Interface replacements in an antibody Fv designed against SMU_1296

The target was the GST C-terminal domain of SMU_1296, an uncharacterized GST-like protein from Streptococcus mutans serotype c. The site was a mostly helical surface, rich in charged side chains and bordered by loops.

Target sequence: DWAQRTEVLNWLFWQMGAAPFVGGGFGHFFSYAPEKLEYPINRFTMETKRQLDLLNKELANKPYIAGEDYTIADIAIWSWYGRLAQDALYEGAYKFLALGTYQHLLDWTERIAQRPAVKRALEVDYKAIK

Starting Fv: VH: QVQLQESGPGLVKPSETLSLTCTVSGFSLSSSLLHWVRQAPGKGLEWLGVIDYDGDYIYNTPFTSRLTISVDTSKNQFSLKLSSVTAADTAVYYCARLLTSALDHWGQGTLVTVSS VL: EIVLTQSPDFQSVTPKEKVTITCRASQSVSNLLHWYQQKPDQSPKLLIKHASTLLSGIPSRFSGSGSGTDFTLTINSLEAEDAATYYCQQNSPYSWTFGQGTKLEIK

The two are predicted to dock like this:
Amino acid sequence: DWAQRTEVLNWLFWQMGAAPFVGGGFGHFFSYAPEKLEYPINRFTMETKRQLDLLNKELANKPYIAGEDYTIADIAIWSWYGRLAQDALYEGAYKFLALGTYQHLLDWTERIAQRPAVKRALEVDYKAIK
Amino acid sequence: QVQLQESGPGLVKPSETLSLTCTVSGFSLSSSLLHWVRQAPGKGLEWLGVIDYDGDYIYNTPFTSRLTISVDTSKNQFSLKLSSVTAADTAVYYCARLLTSALDHWGQGTLVTVSS
Amino acid sequence: EIVLTQSPDFQSVTPKEKVTITCRASQSVSNLLHWYQQKPDQSPKLLIKHASTLLSGIPSRFSGSGSGTDFTLTINSLEAEDAATYYCQQNSPYSWTFGQGTKLEIK
């Protein structure tokens, strides 16, 4: 199905371009930079919240990012935005970004987190910590 | 309308296998997860496991050696088998749907008694 | 395994009183804590998800709060129909567990 395949690919490519602003931008200046630099933090916060709002609006009417089915687009996007929504990437970021206001994103995050394969993957990360 | 209905024998002999079916309707199987939860008489709720529509599963640790959960998507049916039962397995058994983050719809439950 | 401990186990309450039930987790569950109501001979009913989000159709006298390890379910003006057993439940990525339950009875 060309239309569905295109939708999946569009979201996959969106994530490839968008996620560096979360990880390399927001995450770096919010959590890892040796100084708290207000301008970069605010700049990347604005971009991160724009991305969160986009995802939240898209997920208002569908269970997964590309439609009714769980796809590789969800897997790719969830690795950053789902983990951000779980407060699992950067200490304090959930409250700082007001993640609680993105209800559809939160619902999507947990729908995926509760899948057996995802739960097993997260369990392996826990067991690797000794 | 979302419906879940448990069915199966109400009495099972010790050491035998408890077998239940959950028939579902009114929602997309691919967007939901199906859970089994039980409740011994007068006791609290105990999670048994979860399965998705592809048949992938996680079982609660105490049950991993005895529990089998499966799905038949052509019949909209989920199955639970618990082997080597004892009186401690007497309980009301529920199937329940997870659409988002919590169990938003539950079946009515079916009592299974393990007795000689 | 994450253990959820509810307090109290049982409470006899008067209508119109404020009732508070607590749930403590043995390790952080972030906001992944949910509350269910179970009336006698009925299936559990989801009241609150994500610690504080009230489900559609649930009376506004119910509220939830907390994050991390300490959570609270509050009934601000108890009604007779609220006599039930209440369970907290967590679904962090590693395990699902329920609290032992809190039974409310009307005096």
């Amino acid at each position: 199905d060309w239309a569905q395949r295109t939708e999946v690919l569009n979201w996959l490519f969106w994530q490839m371009g968008a996620a560096p602003f979360v990880g390399g931008g927001f995450g770096h200046f919010f959590s890892y930079a040796p100084e708290k630099l207000e301008y970069p933090i605010n700049r990347f916060t604005m971009e991160t919240k724009r991305q969160l709002d986009l995802l939240n609006k898209e997920l208002a009417n569908k269970p997964y990012i590309a439609g009714e089915d769980y796809t590789i687009a969800d897997i790719a996007i969830w690795s950053w935005y789902g983990r951000l929504a779980q407060d699992a990437l950067y200490e304090g970021a959930y409250k700082f970004l007001a993640l609680g206001t993105y209800q559809h994103l939160l619902d999507w995050t947990e729908r995926i987190a509760q899948r057996p394969a995802v739960k097993r993957a997260l369990e392996v990360d826990y067991k690797a910590i000794k | 309308q979302v419906q879940l209905q448990e069915s199966g024998p109400g009495l099972v002999k010790p050491s035998e296998t408890l077998s239940l079916t959950c028939t579902v309707s009114g929602f997309s199987l691919s967007s939901s997860l199906l859970h089994w939860v039980r409740q011994a008489p007068g006791k609290g709720l105990e999670w048994l496991g979860v399965i998705d529509y592809d048949g992938d599963y996680i079982y609660n640790t105490p049950f991993t050696s005895r529990l089998t959960i499966s799905v038949d998507t052509s019949k909209n049916q989920f199955s639970l088998k618990l082997s080597s039962v004892t009186a401690a397995d007497t309980a009301v058994y529920y199937c329940a749907r997870l659409l988002t983050s919590a169990l938003d719809h539950w079946g009515q439950g079916t009592l299974v008694t393990v007795s000689s | 395994e994450i253990v959820l401990t509810q307090s109290p186990d049982f409470q006899s309450v008067t209508p119109k009183e404020k009732v508070t039930i607590t749930c403590r987790a043995s390790q952080s569950v972030s906001n992944l804590l949910h509350w269910y109501q179970q009336k006698p001979d009925q299936s559990p009913k989801l009241l609150i998800k994500h610690a504080s989000t009230l489900l559609s159709g649930i009376p506004s006298r119910f509220s939830g709060s907390g994050s991390g390890t300490d959570f609270t379910l509050t009934i601000n003006s108890l009604e007779a129909e609220d006599a039930a057993t209440y369970y907290c439940q967590q679904n962090s990525p590693y395990s699902w567990t329920f609290g032992q339950g809190t039974k409310l009875e009307i005096k």

All structures and effects were computed: a model's prediction, rather than an assay, decided each outcome. Numbering is sequential along each chain. Binder residues carry VH or VL, and all others belong to the target.

1. VH S30D + VH T100Q ranked far lower than the starting design. In CDR-H1, VH S30 had grazed Y64, E68, D69 and R115, while VH T100 in CDR-H3 had rested against D107. The variant could not be placed reliably. An aspartate beside acidic E68 and D69 may have been repelled, but its effect was inseparable from that of the longer glutamine.

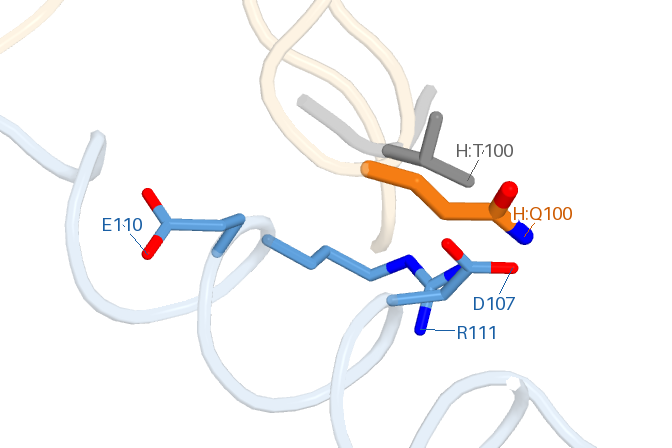
VH T100Q laid onto the earlier pose near D107, E110 and R111, with the old side chain gray, the new one orange and target residues blue. Throughout, dashed lines are the polar contacts of just the one model drawn; a bond that most other predictions lack is treated as absent in the text.

2. VH S31W + VH S101A gave a predicted gain and was carried forward. VH S31 had contacted only P63, whereas the broad indole also reached N61, K62 and R111, with a backbone hydrogen bond to R111. VH A101 kept little of the serine's contact with E110. Elsewhere, VH S28 and VH S30 gained hydrogen bonds to E68, while VL K49 lost its salt bridge to D107. Neither replacement could be credited alone.

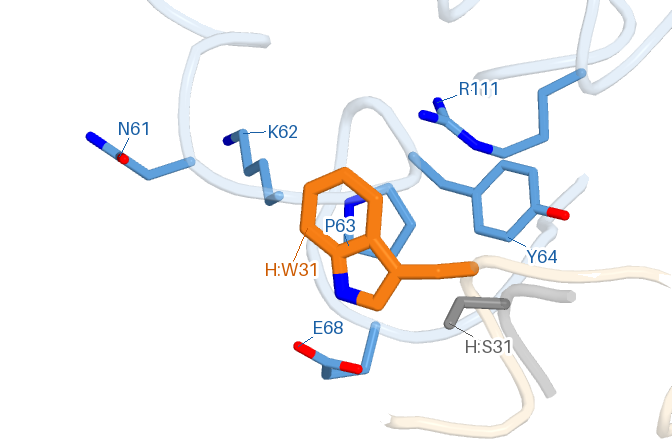
VH S31W with target N61, K62, P63 and R111.

3. VH D56V + VL P93V was expected to be a much weaker binder than the round 2 design. VH D56 in CDR-H2 had lain against P116 and formed a salt bridge with R120. VL P93 in CDR-L3 had touched L122 and made a backbone hydrogen bond to K119. No dependable pose emerged. Valine can neither pair with arginine nor constrain a loop as proline does, and either deficit may have mattered.

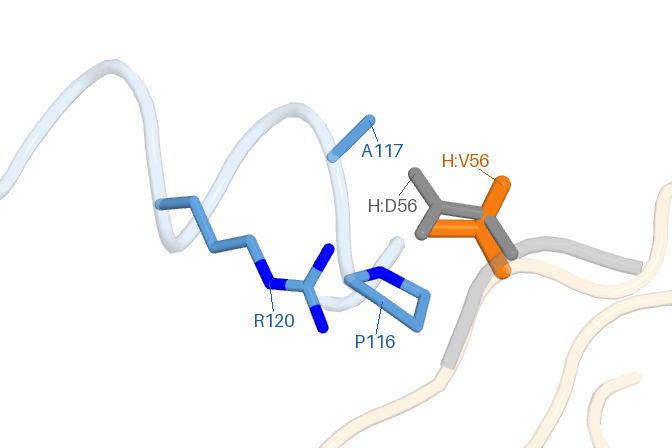
VH D56V with target P116, A117 and R120.

4. VH W31Y + VH D56N also ranked far below the round 2 design. The smaller ring replaced an indole spanning N61 to P63 and R111, and asparagine kept the aspartate's shape without its charge. The new contacts were uncertain. Together with round 3, this suggested that the R120 salt bridge was valuable, although neither round isolated it.

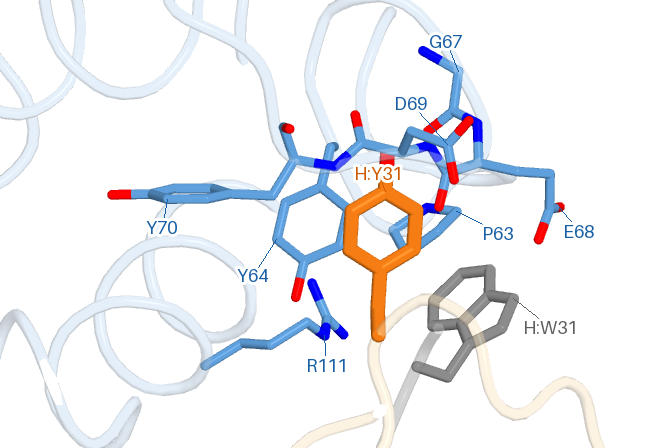
VH W31Y laid onto the earlier pose near target P63, Y64, E68 and R111.

5. VL N91Q + VL Y94D, both in CDR-L3, produced a predicted loss against the best design so far. VL N91 had made backbone hydrogen bonds to Q114 and K119, and VL Y94 had leaned on E123 and Y126. The binding mode was unresolved. The longer amide may have disturbed the loop's fit, or the short aspartate may have been poorly accommodated.

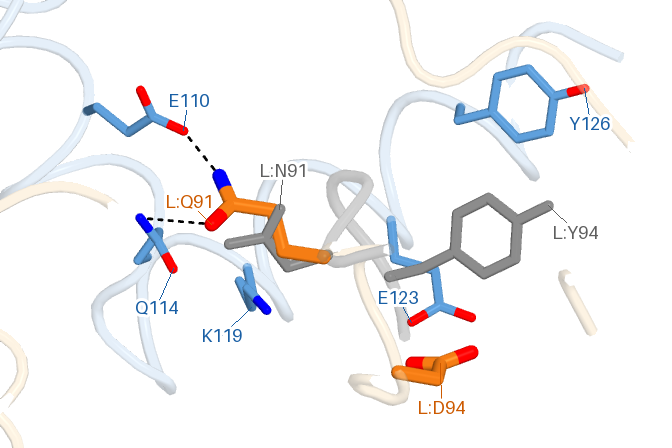
VL N91Q + VL Y94D with target Q114, K119, E123 and Y126.

6. VH L99F + VL Y94E ranked higher and became the best design so far. VH L99 had only skimmed R111; phenylalanine packed against it and made a backbone hydrogen bond, consistent with the way aromatic faces suit arginine. VL E94 gave up the tyrosine's packing and only brushed E123. Meanwhile, VH W31 exchanged contact with N61 for E68. The contacts pointed toward phenylalanine as the helpful change, but it was not tested alone.

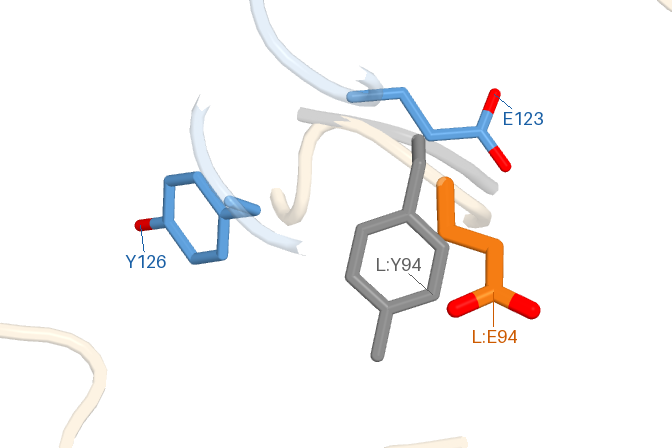
VL Y94E with target E123 and Y126.

7. VH L33R + VH V50Y brought a large predicted loss relative to round 6. VH L33 had sat against Q114 and R115, and VH V50 had scarcely reached P116. With no trustworthy pose, the cause could only be inferred: a positive charge beside R115, a bulky ring crowding P116, or both.

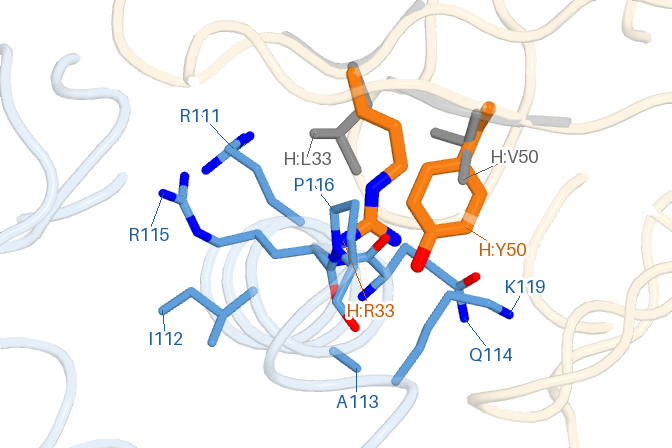
VH L33R + VH V50Y laid onto the earlier pose near target Q114, R115 and P116.

8. VH W31I + VL N91T ranked far worse than the best design so far. VH W31 had covered P63 and hydrogen-bonded to E68, while VL N91 had contacted Q114. Both new side chains branch close to the backbone and might have strained their loops, but the modelled complex was too uncertain to show this.

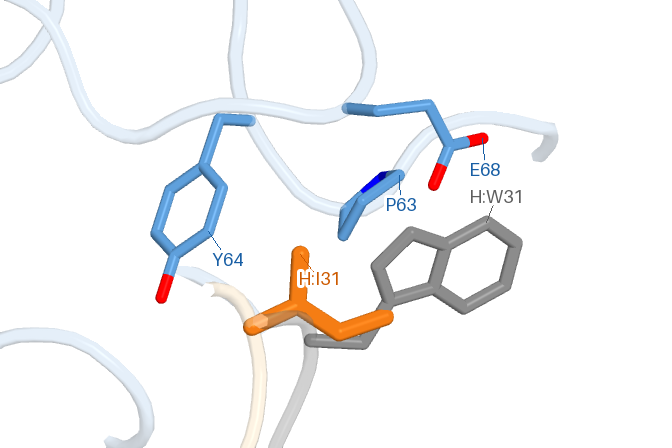
VH W31I with target P63, Y64 and E68.

9. With VH T100G + VH A101L, the Fv was expected to be a far weaker binder than the round 6 design. These adjacent CDR-H3 residues had packed against D107 and E110, respectively, and the variant found no convincing placement. Glycine may have loosened the loop, and leucine may have overfilled the space beside E110.

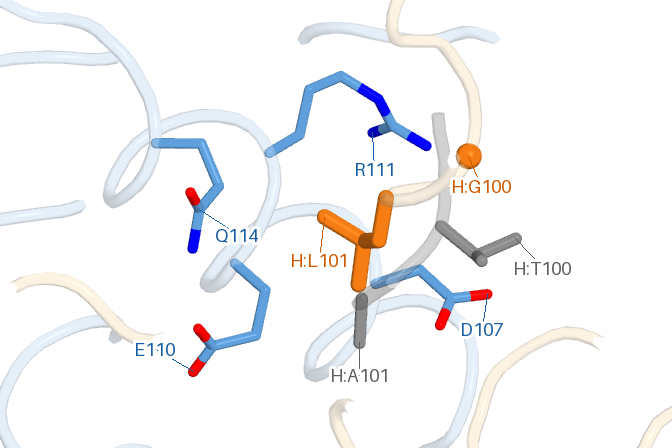
VH T100G + VH A101L with target D107, E110, R111 and Q114.

10. VH A101R + VL S30R ranked much lower than the best design so far. VH R101 kept the alanine's contact with E110, reached L106 and formed a salt bridge with D107. In CDR-L1, VL R30 turned a marginal contact with Q86 into packing and a hydrogen bond to its backbone. However, VH W31 lost E68, and VH F99 lost its backbone hydrogen bond to R111. Attractive local pairings may thus have come at the expense of the wider fit.

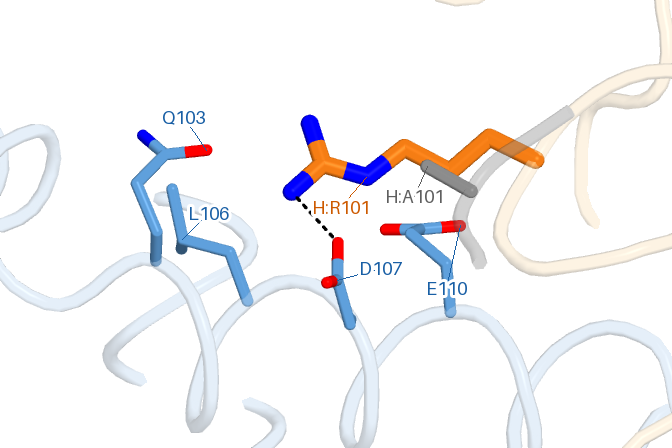
VH A101R with target Q103, L106, D107 and E110.

11. VH W31H + VL H50V ranked worse than the round 6 design. Histidine preserved the tryptophan's contacts with P63 and E68 and added a hydrogen bond to the E68 backbone. In CDR-L2, valine did not maintain the contact of VL H50 with L106, and VL T53 stopped packing against Q103. The loss therefore seemed more likely to arise on the VL side.

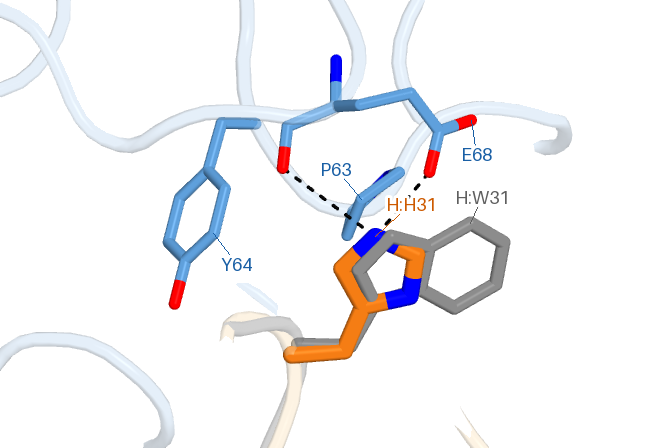
VH W31H with target P63, Y64 and E68.

12. VH W31S + VL S95L gave a large predicted gain over round 6 and was carried forward. The restored serine kept contact with P63 but relinquished E68. Neither serine nor leucine at VL position 95 touched the target consistently, so direct contacts did not explain the result. Nearby, VL E94 gained a backbone hydrogen bond to K119 and packing against Y126, and VL S28 gained a backbone hydrogen bond to Y126. Leucine may have reshaped CDR-L3, though its contribution was not isolated. The tryptophan was evidently dispensable in this background.

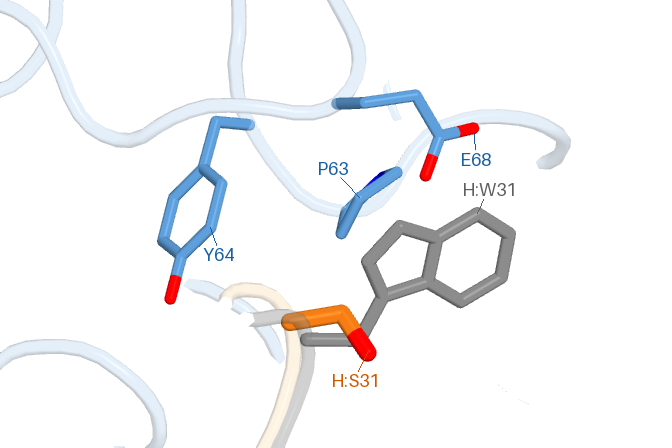
VH W31S with target P63, Y64 and E68.

13. VL N31K + VL E94T ranked about level with the round 12 design, which was retained. Lysine lost the asparagine's hydrogen bond to target Y94. Threonine kept both the backbone hydrogen bond to K119 and the packing against Y126, suggesting that neither required the glutamate's charge.

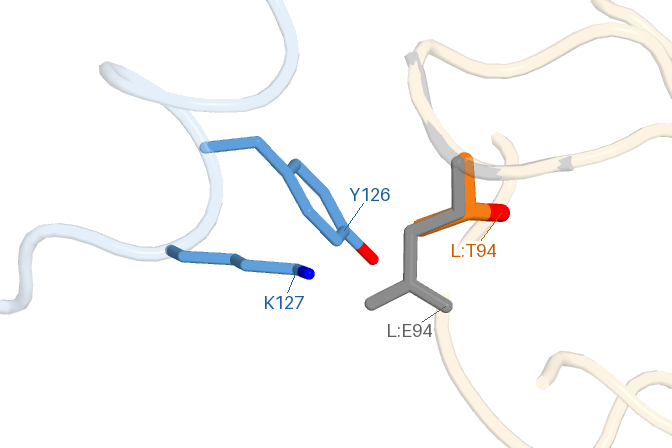
VL E94T with target Y126 and K127.

14. VH S31F + VH F99V led to a large predicted loss against the best design so far. VH F31 added Y64 to the serine's contact with P63, but VH S30 lost its backbone hydrogen bond to Y64. VH V99 retained the backbone hydrogen bond to R111 while losing the ring's packing against P63 and R111. Either the missing ring or a disturbed CDR-H1 could have been responsible.

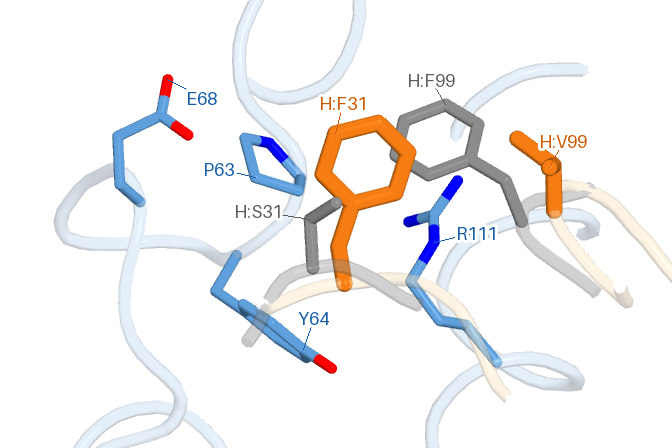
VH S31F + VH F99V with target P63, Y64, E68 and R111.

The best design overall came from round 12 and differed from the start by VH L99F + VH S101A + VL Y94E + VL S95L. It ranked far higher than the starting Fv, and its interface was predicted with confidence.

Final Fv: VH: QVQLQESGPGLVKPSETLSLTCTVSGFSLSSSLLHWVRQAPGKGLEWLGVIDYDGDYIYNTPFTSRLTISVDTSKNQFSLKLSSVTAADTAVYYCARLFTAALDHWGQGTLVTVSS VL: EIVLTQSPDFQSVTPKEKVTITCRASQSVSNLLHWYQQKPDQSPKLLIKHASTLLSGIPSRFSGSGSGTDFTLTINSLEAEDAATYYCQQNSPELWTFGQGTKLEIK

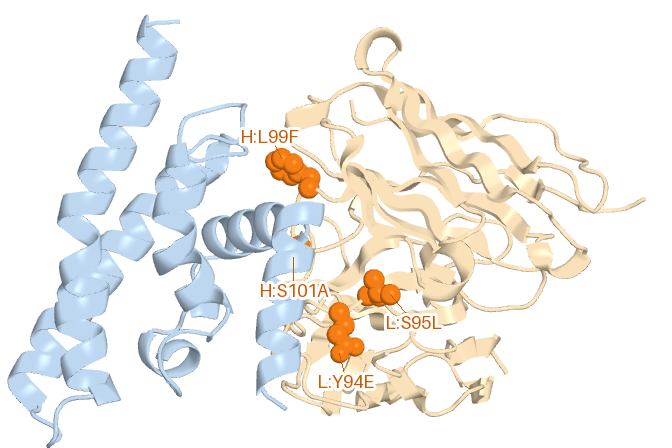
The final complex, with the target pale blue, the binder pale orange and side chains that differ from the start as orange spheres.

Because replacements came in pairs, preferences at single positions remained inferences. The predictions favored acidic CDR-H2 side chains opposite the target's arginines, with VH D54 at R115 and VH D56 at R120. Around Q114 they favored the uncharged packing of VH L33, VH L98, VL N91 and VL W96. In CDR-H3, they preferred an aromatic VH F99 against P63 and R111, followed by compact VH T100 and VH A101 against D107 and E110. Small serines at VH positions 30 and 31 sufficed for the target's loop region. In VL, the preferred arrangement placed VL H50 against L106 and had leucine at VL position 95, beside a glutamate or threonine contacting K119 and Y126.

The predictions disfavored pairs that neutralized VH D56, set like charges beside E68 or R115, enlarged VH A101, shrank VH F99, or replaced VL H50, VL N91 or VL P93. An added salt bridge or hydrogen bond did not ensure a higher rank when contacts elsewhere were lost.